User: The target is an FkbM family methyltransferase from Bacteroidota.

Target sequence: MQHQPARNSKLSKLRRLLKNFTPDNLRYSEFSFAQEGEDMILRRFVGKKTDGFFVDIGAHHPIRFSNTYRFYLDGWRGINVDAMPGSMLPFQKKRPRDINLEVPVSDKKEVLKFYIFNEPALNTFSEKEARAKDGKNNYKITDVKELQTVTLEDILHEHLPAGQQIDFMSVDVEGLDLQVLQSNNWEKYRPEYLLVEDLMSDVSDSLEGPLYKFLQSKDYKLVARSYNTAFYHDNRK

Starting binder: MSELEELLGGPRVYVRLNDRGDSRSVQFLLDDRGHPYADVLTVVDGRPETERFSVDDPEDLAELRRIAQEFLDRFR

Co-folded model of the target and the binder:
Amino acid sequence: MQHQPARNSKLSKLRRLLKNFTPDNLRYSEFSFAQEGEDMILRRFVGKKTDGFFVDIGAHHPIRFSNTYRFYLDGWRGINVDAMPGSMLPFQKKRPRDINLEVPVSDKKEVLKFYIFNEPALNTFSEKEARAKDGKNNYKITDVKELQTVTLEDILHEHLPAGQQIDFMSVDVEGLDLQVLQSNNWEKYRPEYLLVEDLMSDVSDSLEGPLYKFLQSKDYKLVARSYNTAFYHDNRK
Amino acid sequence: MSELEELLGGPRVYVRLNDRGDSRSVQFLLDDRGHPYADVLTVVDGRPETERFSVDDPEDLAELRRIAQEFLDRFR
């Protein structure tokens, strides 16, 4: 059957606009899915490994703005964790090789209120941050749920395969990053690289913050930074 | 793993249109319903023009997936 031209005039226009994307223009491209190119920066550290293991705390979406999806496509697998009800359905569909966990992570096991916004990226266990954002820029709390938390140590104890090296861990849980990091057993579970959101306005301020001080106390060295993400390397390696 | 699924993850693809610095870029994405769409940015004489190509009819959605697959085939 001959290929019929698109009947929709909009799709015909798309085809015309795409004519400029020739094989010669595209042959050296790579796809990046992370918000700030964190996946490309990570590849510089971990190389062209195809069997690595990641841990993603606050994973949110299996593809969009993902620090891990590039590696999944390369053959990697890992643990993806997000607290949002329903968040693991897309992961189960798109990331079946991974361990996908719908559970809130915190510094201790407790029942916490989880504040759900009309913008899921703002969802948080922090009442203070939720109140500060409610009613601003059309953001609004739409639901409050009570969820049982677990610690990062408990997740890794239960789900990390025996003897598995964690090549990198990414933590982005909006206002609870330090608490999540404090809930790990750093003598037992040491990712080689660690990515943490760090919204300091100046690199010098990063070296003075509680996040940097905590990770330094666990023998991690700050080795790179994108706009909002700090990259740490295990100094015991 | 399908390379089409990778493309529909929304990576930005950029080309130059000429030696004068004019350019075009495209992103293929999935909306909240899992429907594909494309965003195209064209810059001519420093003037950007953005257009979103989205459709709702099942036959048009299938055609957009074919367009994305044909685009992907150029990476061989």
């Amino acid at each position: 059957m001959q290929h019929q031209p698109a009947r929709n005039s909009k799709l015909s226009k798309l085809r015309r606009l795409l004519k400029n994307f020739t094989p010669d223009n595209l042959r050296y491209s790579e796809f990046s899915f992370a918000q700030e190119g964190e996946d490309m920066i990570l590849r510089r550290f971990v190389g062209k490994k195809t069997d690595g293991f990641f841990v993603d705390i606050g994973a949110h979406h299996p593809i969009r703005f993902s620090n891990t999806y590039r590696f999944y496509l390369d053959g990697w697998r890992g643990i993806n964790v997000d607290a949002m009800p329903g968040s693991m359905l897309p992961f189960q569909k798109k990331r079946p090789r991974d361990i996908n966990l719908e559970v809130p992570v915190s510094d201790k096991k407790e029942v916490l209120k989880f504040y759900i916004f009309n913008e899921p990226a703002l969802n948080t266990f922090s009442e203070k941050e939720a109140r500060a954002k409610d009613g601003k820029n059309n953001y609004k709390i739409t639901d409050v749920k009570e969820l049982q938390t677990v610690t990062l140590e408990d997740i890794l104890h239960e789900h990390l395969p025996a003897g598995q090296q964690i090549d990198f861990m990414s933590v982005d849980v909006e206002g609870l990053d330090l608490q999540v990091l404090q809930s790990n057993n750093w003598e037992k579970y040491r990712p080689e690289y660690l990515l943490v959101e760090d919204l300091m306005s100046d690199v010098s301020d990063s070296l003075e913050g509680p996040l940097y001080k905590f990770l330094q106390s666990k023998d991690y060295k700050l080795v790179a930074r994108s706009y909002n993400t700090a990259f740490y390397h295990d100094n015991r390696k | 793993m399908s390379e089409l699924e990778e493309l529909l993850g929304g990576p930005r693809v950029y080309v130059r249109l000429n030696d004068r610095g004019d350019s075009r870029s495209v992103q293929f994405l999935l909306d909240d319903r899992g429907h594909p769409y494309a965003d195209v940015l064209t810059v001519v004489d420093g003037r950007p023009e953005t257009e979103r190509f989205s459709v709702d009819d099942p036959e048009d959605l299938a055609e957009l997936r074919r367009i994305a697959q044909e685009f992907l085939d150029r990476f061989r």

Reply: All structures and outcomes here are computed predictions, with no binding measurements behind them.

User: Binder I67, in helix 2, packs against target L11, L14 and R15. Is I67->Y predicted to improve binding, or is it a liability?

Reply: It's a predicted liability, so the starting design remains the parent. The mutant cannot be placed reliably on the target. Tyrosine may be too bulky for this spot against the target's helix.

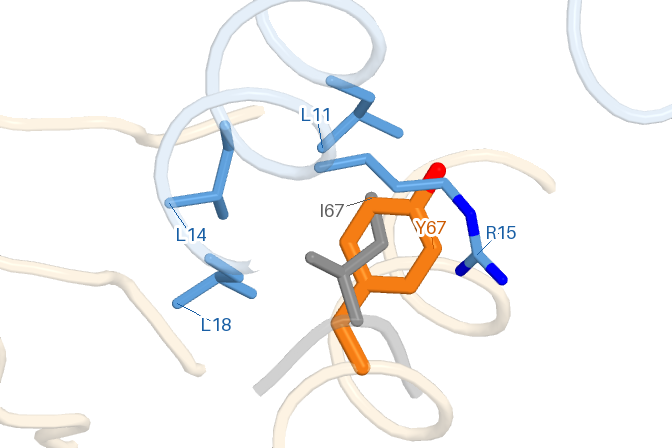
Binder I67->Y beside target L11, L14, R15 and L18, with the old side chain gray, the new one orange and target residues blue. Here and below, any dashes link polar atoms that lie close in one sampled model; the discussion ignores those that don't recur across predictions.

User: Binder F75, ending helix 2, touches target L26, S29 and F31. Would F75->L tighten or loosen the modelled grip?

Reply: Loosen it, by the prediction. The mutant's position is uncertain, so contacts cannot explain why leucine fares worse.

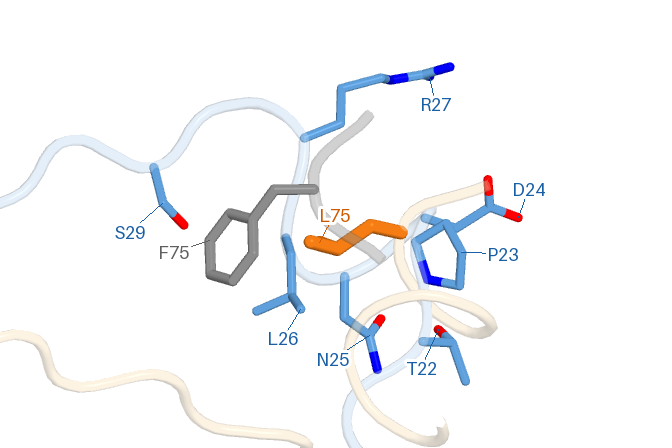
Binder F75->L, overlaid on the parent's pose, near target L26 and S29.

User: Binder G9 grazes target F33 and I63, while binder R24 touches target L17 and F21 and hydrogen-bonds to N20 and the L17 backbone. Would G9->D with R24->I likely compromise the predicted hold?

Reply: Unlikely; the hold is predicted to tighten, and this mutant becomes the parent. D9 forms a salt bridge with target R64, and I24 keeps the packing on target L17 and F21. Binder R12 and Y14 also gain backbone hydrogen bonds to target S32 and E30, pairing two strands. Either the charge pair or the more hydrophobic residue could be responsible.

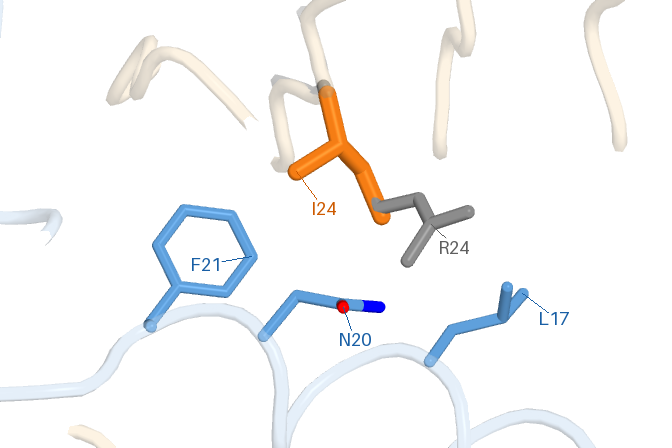
Binder R24->I near target L17, N20 and F21, with the old binder overlaid on the new pose.

User: Besides that strand pairing, binder Y14 rests against target E30 and M40. Do R12->I and Y14->Q improve predicted binding, or are they a liability?

Reply: They're a predicted liability and are dropped. No dependable bound arrangement emerges. Backbone bonds need no particular side chain, so the cost may lie in losing tyrosine's packing or arginine's polar character.

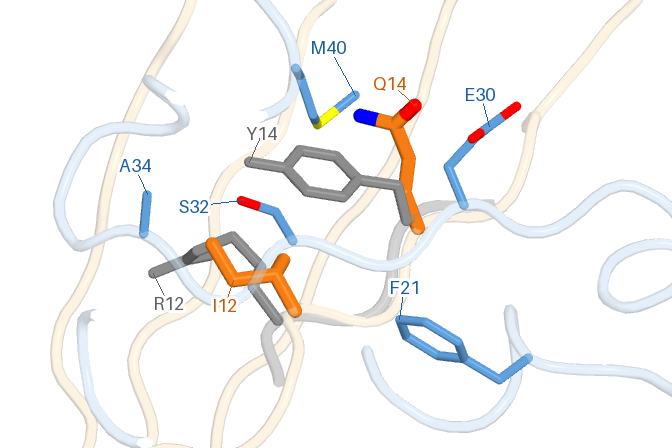
Binder R12->I and Y14->Q, overlaid on the parent's pose, near target E30, S32 and M40.

User: Binder F71 contacts target L18 and F21, and binder R74 hydrogen-bonds to the target's L18 backbone. Would F71->M with R74->E tighten or loosen the computed grip?

Reply: Loosen it greatly, in the prediction, leaving no trustworthy placement. Methionine lacks the aromatic face, and glutamate cannot donate arginine's hydrogen bond. Either loss could matter.

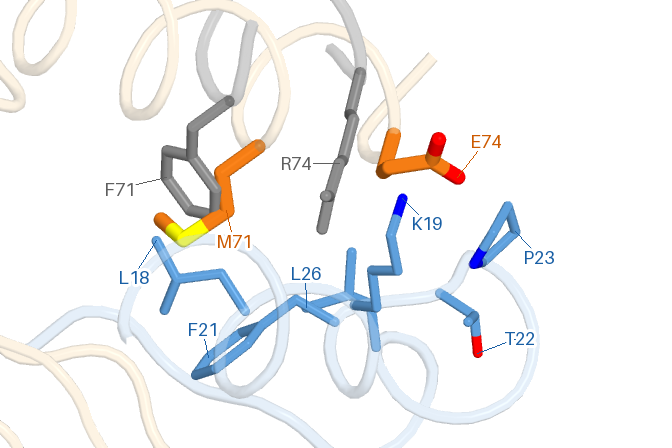
Binder F71->M and R74->E beside target L18, K19, F21 and L26.

User: Binder R12 pairs with target S32, and binder A38, in strand 3, touches target L14. Would R12->L with A38->Y likely compromise the modelled hold?

Reply: Yes, the predicted hold is far weaker, and the binding arrangement is unclear. Tyrosine may overfill the space beside target L14, though R12->L could contribute.

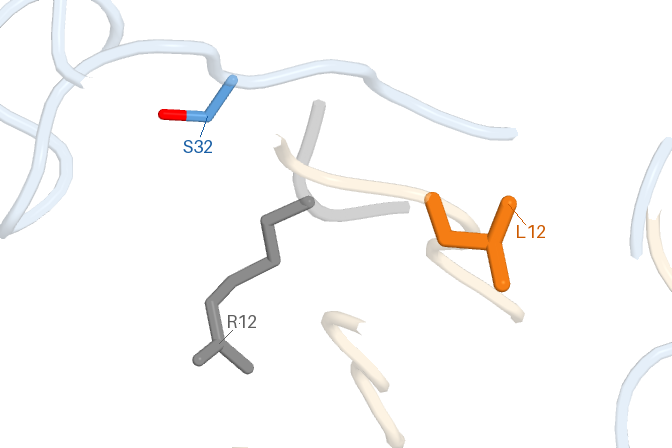
Binder R12->L, overlaid on the parent's pose, beside target S32.

User: Binder Q27, in strand 2, only brushes target F65. Does Q27->R improve computed binding, or is it a liability?

Reply: It improves predicted binding and is carried forward. R27 lies against target F65 and hydrogen-bonds to the backbone of target A34 and Q35. Arginine's reach probably lets it pack and donate hydrogen bonds at once.

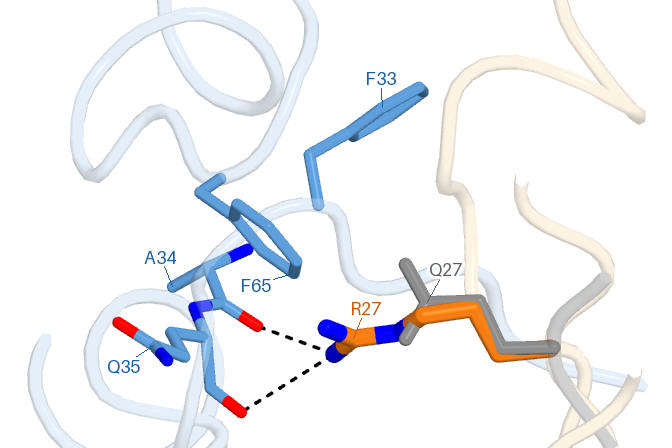
Binder Q27->R among target F33, A34, Q35 and F65.

User: Binder E51 forms a salt bridge with target K13, and binder R74 now bonds to the backbone of target L18 and F21. Would E51->Q with R74->E tighten or loosen the predicted grip?

Reply: Loosen it sharply, with no reliable complex predicted. Both substitutions remove a favorable polar pairing. R74->E appears in a second large setback, which casts suspicion on it without isolating it.

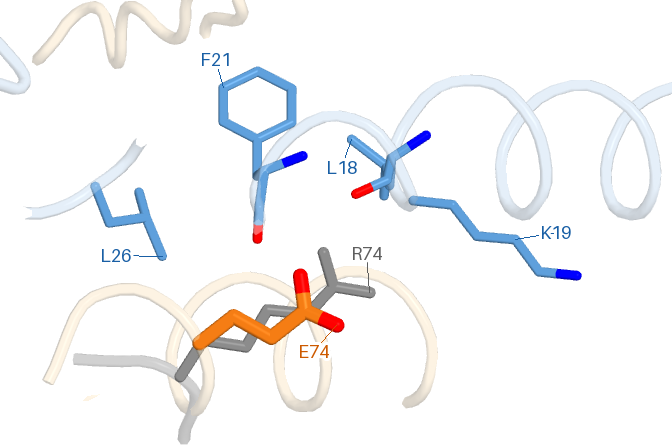
Binder R74->E, overlaid on the parent's pose, near target L18, K19 and F21.

User: Binder R12 has its backbone bond to target S32, while binder D39, in strand 3, has no consistent contact. Would R12->M with D39->N likely compromise the computed hold?

Reply: Yes, the hold is expected to weaken. M12 keeps the backbone bond and adds packing on target S32, while N39 still has no regular partner. These contacts don't explain the decline.

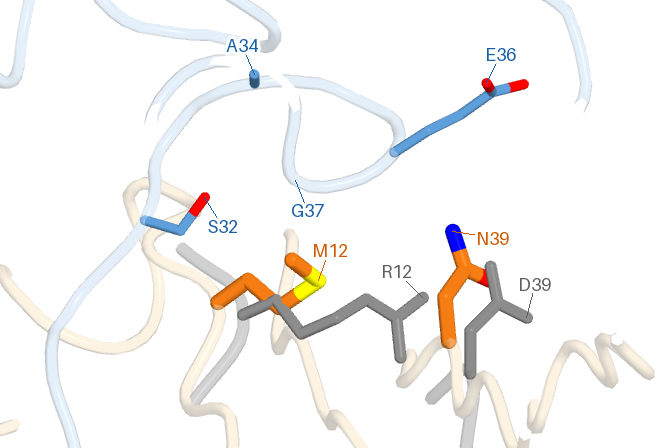
Binder R12->M and D39->N near target S32, A34, E36 and G37.

User: Binder G10, in a loop, skims target F33, and binder R66, in helix 2, makes no lasting contact. Do G10->A and R66->Q improve modelled binding, or are they a liability?

Reply: They improve predicted binding, giving a new parent. Neither residue gains contacts, but binder L8 now packs against target R64, and binder D9 shifts its packing from target R64 to I63. Alanine might steady the loop, though its effect cannot be separated from that of Q66.

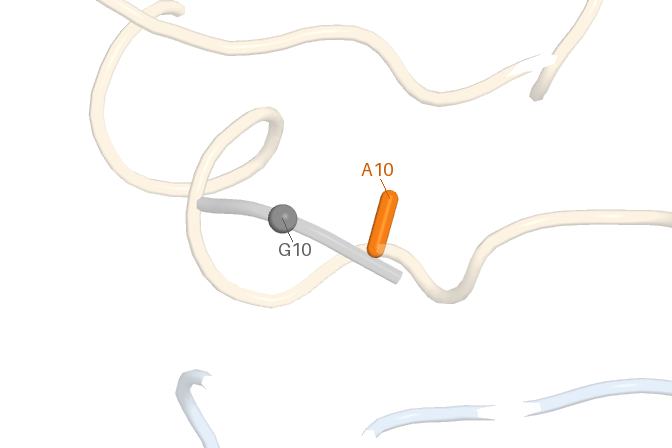
Binder G10->A, with the old binder overlaid on the new pose and no target residue near enough to draw.

User: Binder V55 touches target L11, and binder R74 here bonds to the target's F21 backbone. Would V55->A with R74->L tighten or loosen the modelled grip?

Reply: Neither, likely; the prediction is about the same, and the parent stays. Binder positions 55, 64 and 67 lose contact with target L11, while L74 meets target L26 and binder E51 reaches target K10. The gains may offset the losses.

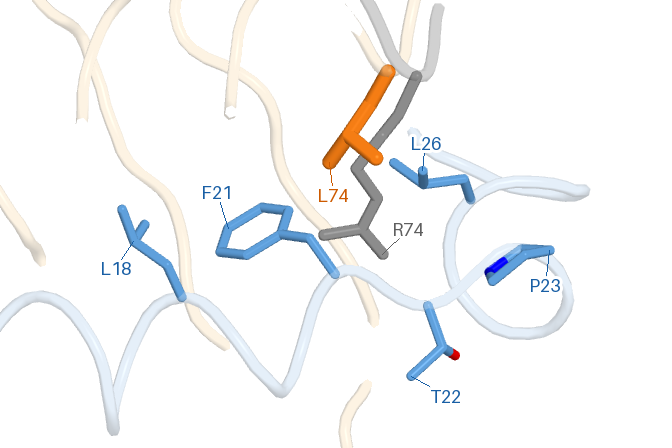
Binder R74->L beside target L18, F21, P23 and L26.

User: Binder P11 sits against target F31 and F33, just before binder R12 pairs with target S32. Would P11->L with R12->K likely compromise the predicted hold?

Reply: Yes, severely, by the prediction, although both positions keep their partners. Elsewhere, binder L8, D9 and Y14 lose packing on target R64, I63 and M40 respectively, while binder E6 gains a salt bridge to target K94. Proline's rigidity may help align this stretch, but lysine could share the blame.

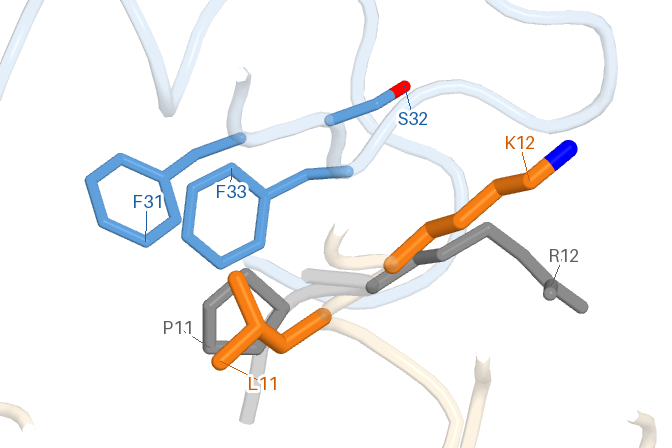
Binder P11->L and R12->K against target F31, S32 and F33.

User: Binder I67 contacts target L11, L14 and R15, and binder E70 forms a salt bridge with that R15. Do I67->F and E70->D improve computed binding, or are they a liability?

Reply: They're a large predicted liability. F67 keeps those contacts and adds target L18, but D70 loses the salt bridge. Aspartate is probably too short, and an aromatic ring may fit poorly, as I67->Y suggests.

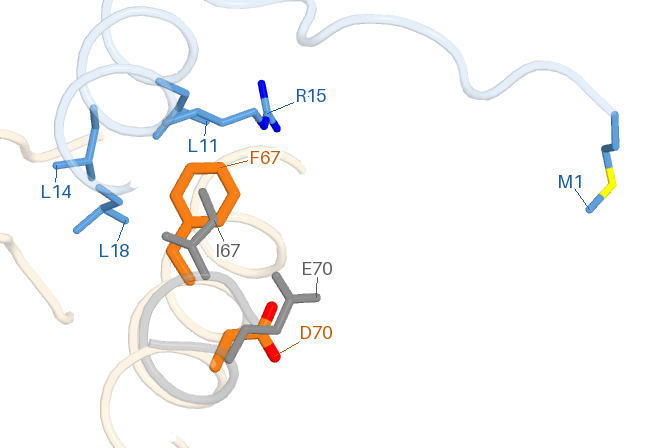
Binder I67->F and E70->D near target L11, L14, R15 and L18.

User: In helix 2, binder E59 has no regular partner, and binder F75 touches target L26 and F31. Would E59->A with F75->V tighten or loosen the computed grip?

Reply: Tighten it, as modelled, and this mutant becomes the parent. A59 makes no consistent contact, and V75 keeps only target L26. Binder E63 gains a salt bridge to target R7, and binder R74 settles against target L26. The helix may seat better, but since F75->L alone hurts, smaller size is no simple explanation.

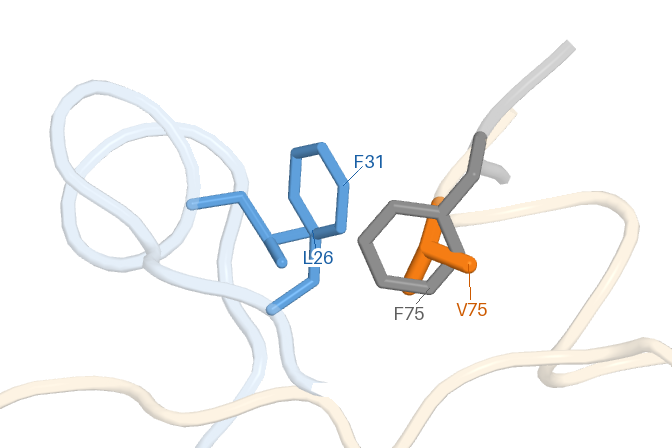
Binder F75->V beside target L26 and F31.

User: Binder V15 touches target F21, N25 and L26, while binder R74 contacts target L26 and bonds to the L18 backbone. Would V15->Q with R74->D likely compromise the modelled hold?

Reply: Yes, the predicted loss is large, with no convincing placement. Glutamine brings a polar group to a mostly hydrophobic patch, and position 74 again turns acidic. Either could be the cause.

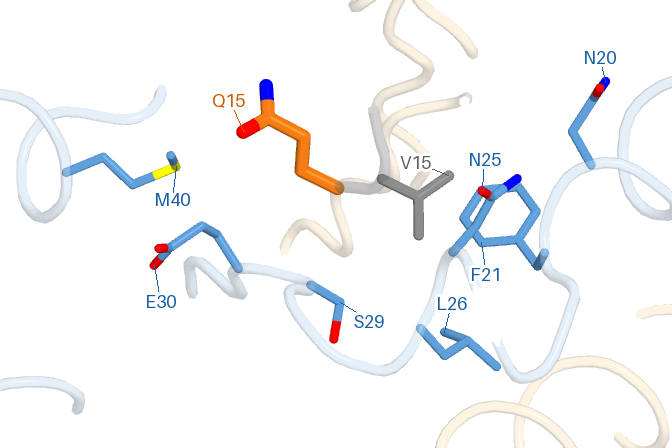
Binder V15->Q, overlaid on the parent's pose, near target F21, N25 and L26.

User: Binder D60, early in helix 2, hydrogen-bonds to target N8 and packs against N8 and L11. Does D60->R improve predicted binding, or is it a liability?

Reply: It's a major predicted liability. R60 still touches target N8 but loses the hydrogen bond and the L11 contact. A long, positive side chain probably suits this basic stretch of the target poorly.

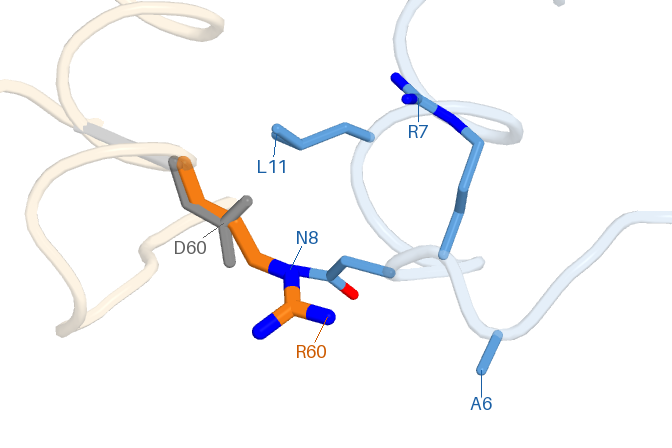
Binder D60->R near target R7, N8 and L11.

User: Which design is best overall?

Reply: The one carrying G9->D, G10->A, R24->I, Q27->R, E59->A, R66->Q and F75->V. It is predicted to be far better than the start, with a confidently modelled interface.

Its sequence: MSELEELLDAPRVYVRLNDRGDSISVRFLLDDRGHPYADVLTVVDGRPETERFSVDDPADLAELRQIAQEFLDRVR

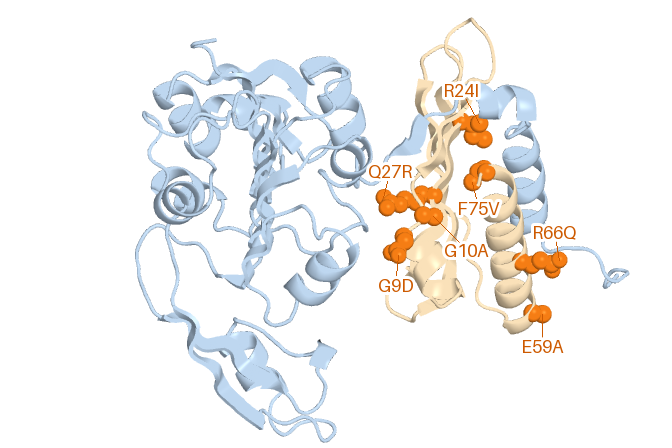
The whole final complex, with the target pale blue, the binder pale orange and side chains that differ from the start as orange spheres.

User: What does this target want from a binder?

Reply: The predictions favor a hydrophobic face against target L11, L14, L17, L18 and F21, supplied by binder V15, I24, V26, A38, F53, I67 and F71. Beside it, binder P11 covers target F31 and F33, and the backbones of binder R12 and Y14 pair with the target's strand.

Around that core, they favor acidic residues at binder 9, 51, 63 and 70, facing target R64, K13, R7 and R15. Aspartate at binder 60 and arginine at 27 supply hydrogen bonds, and both preferences have support from single substitutions.

They disfavor aromatics at binder 67, arginine at 60 and leucine at 75, although valine is accommodated there. Paired substitutions warn, less certainly, against an acid at 74, bulk at 38, a polar residue at 15, a shorter acid at 70, and replacing P11 or R12.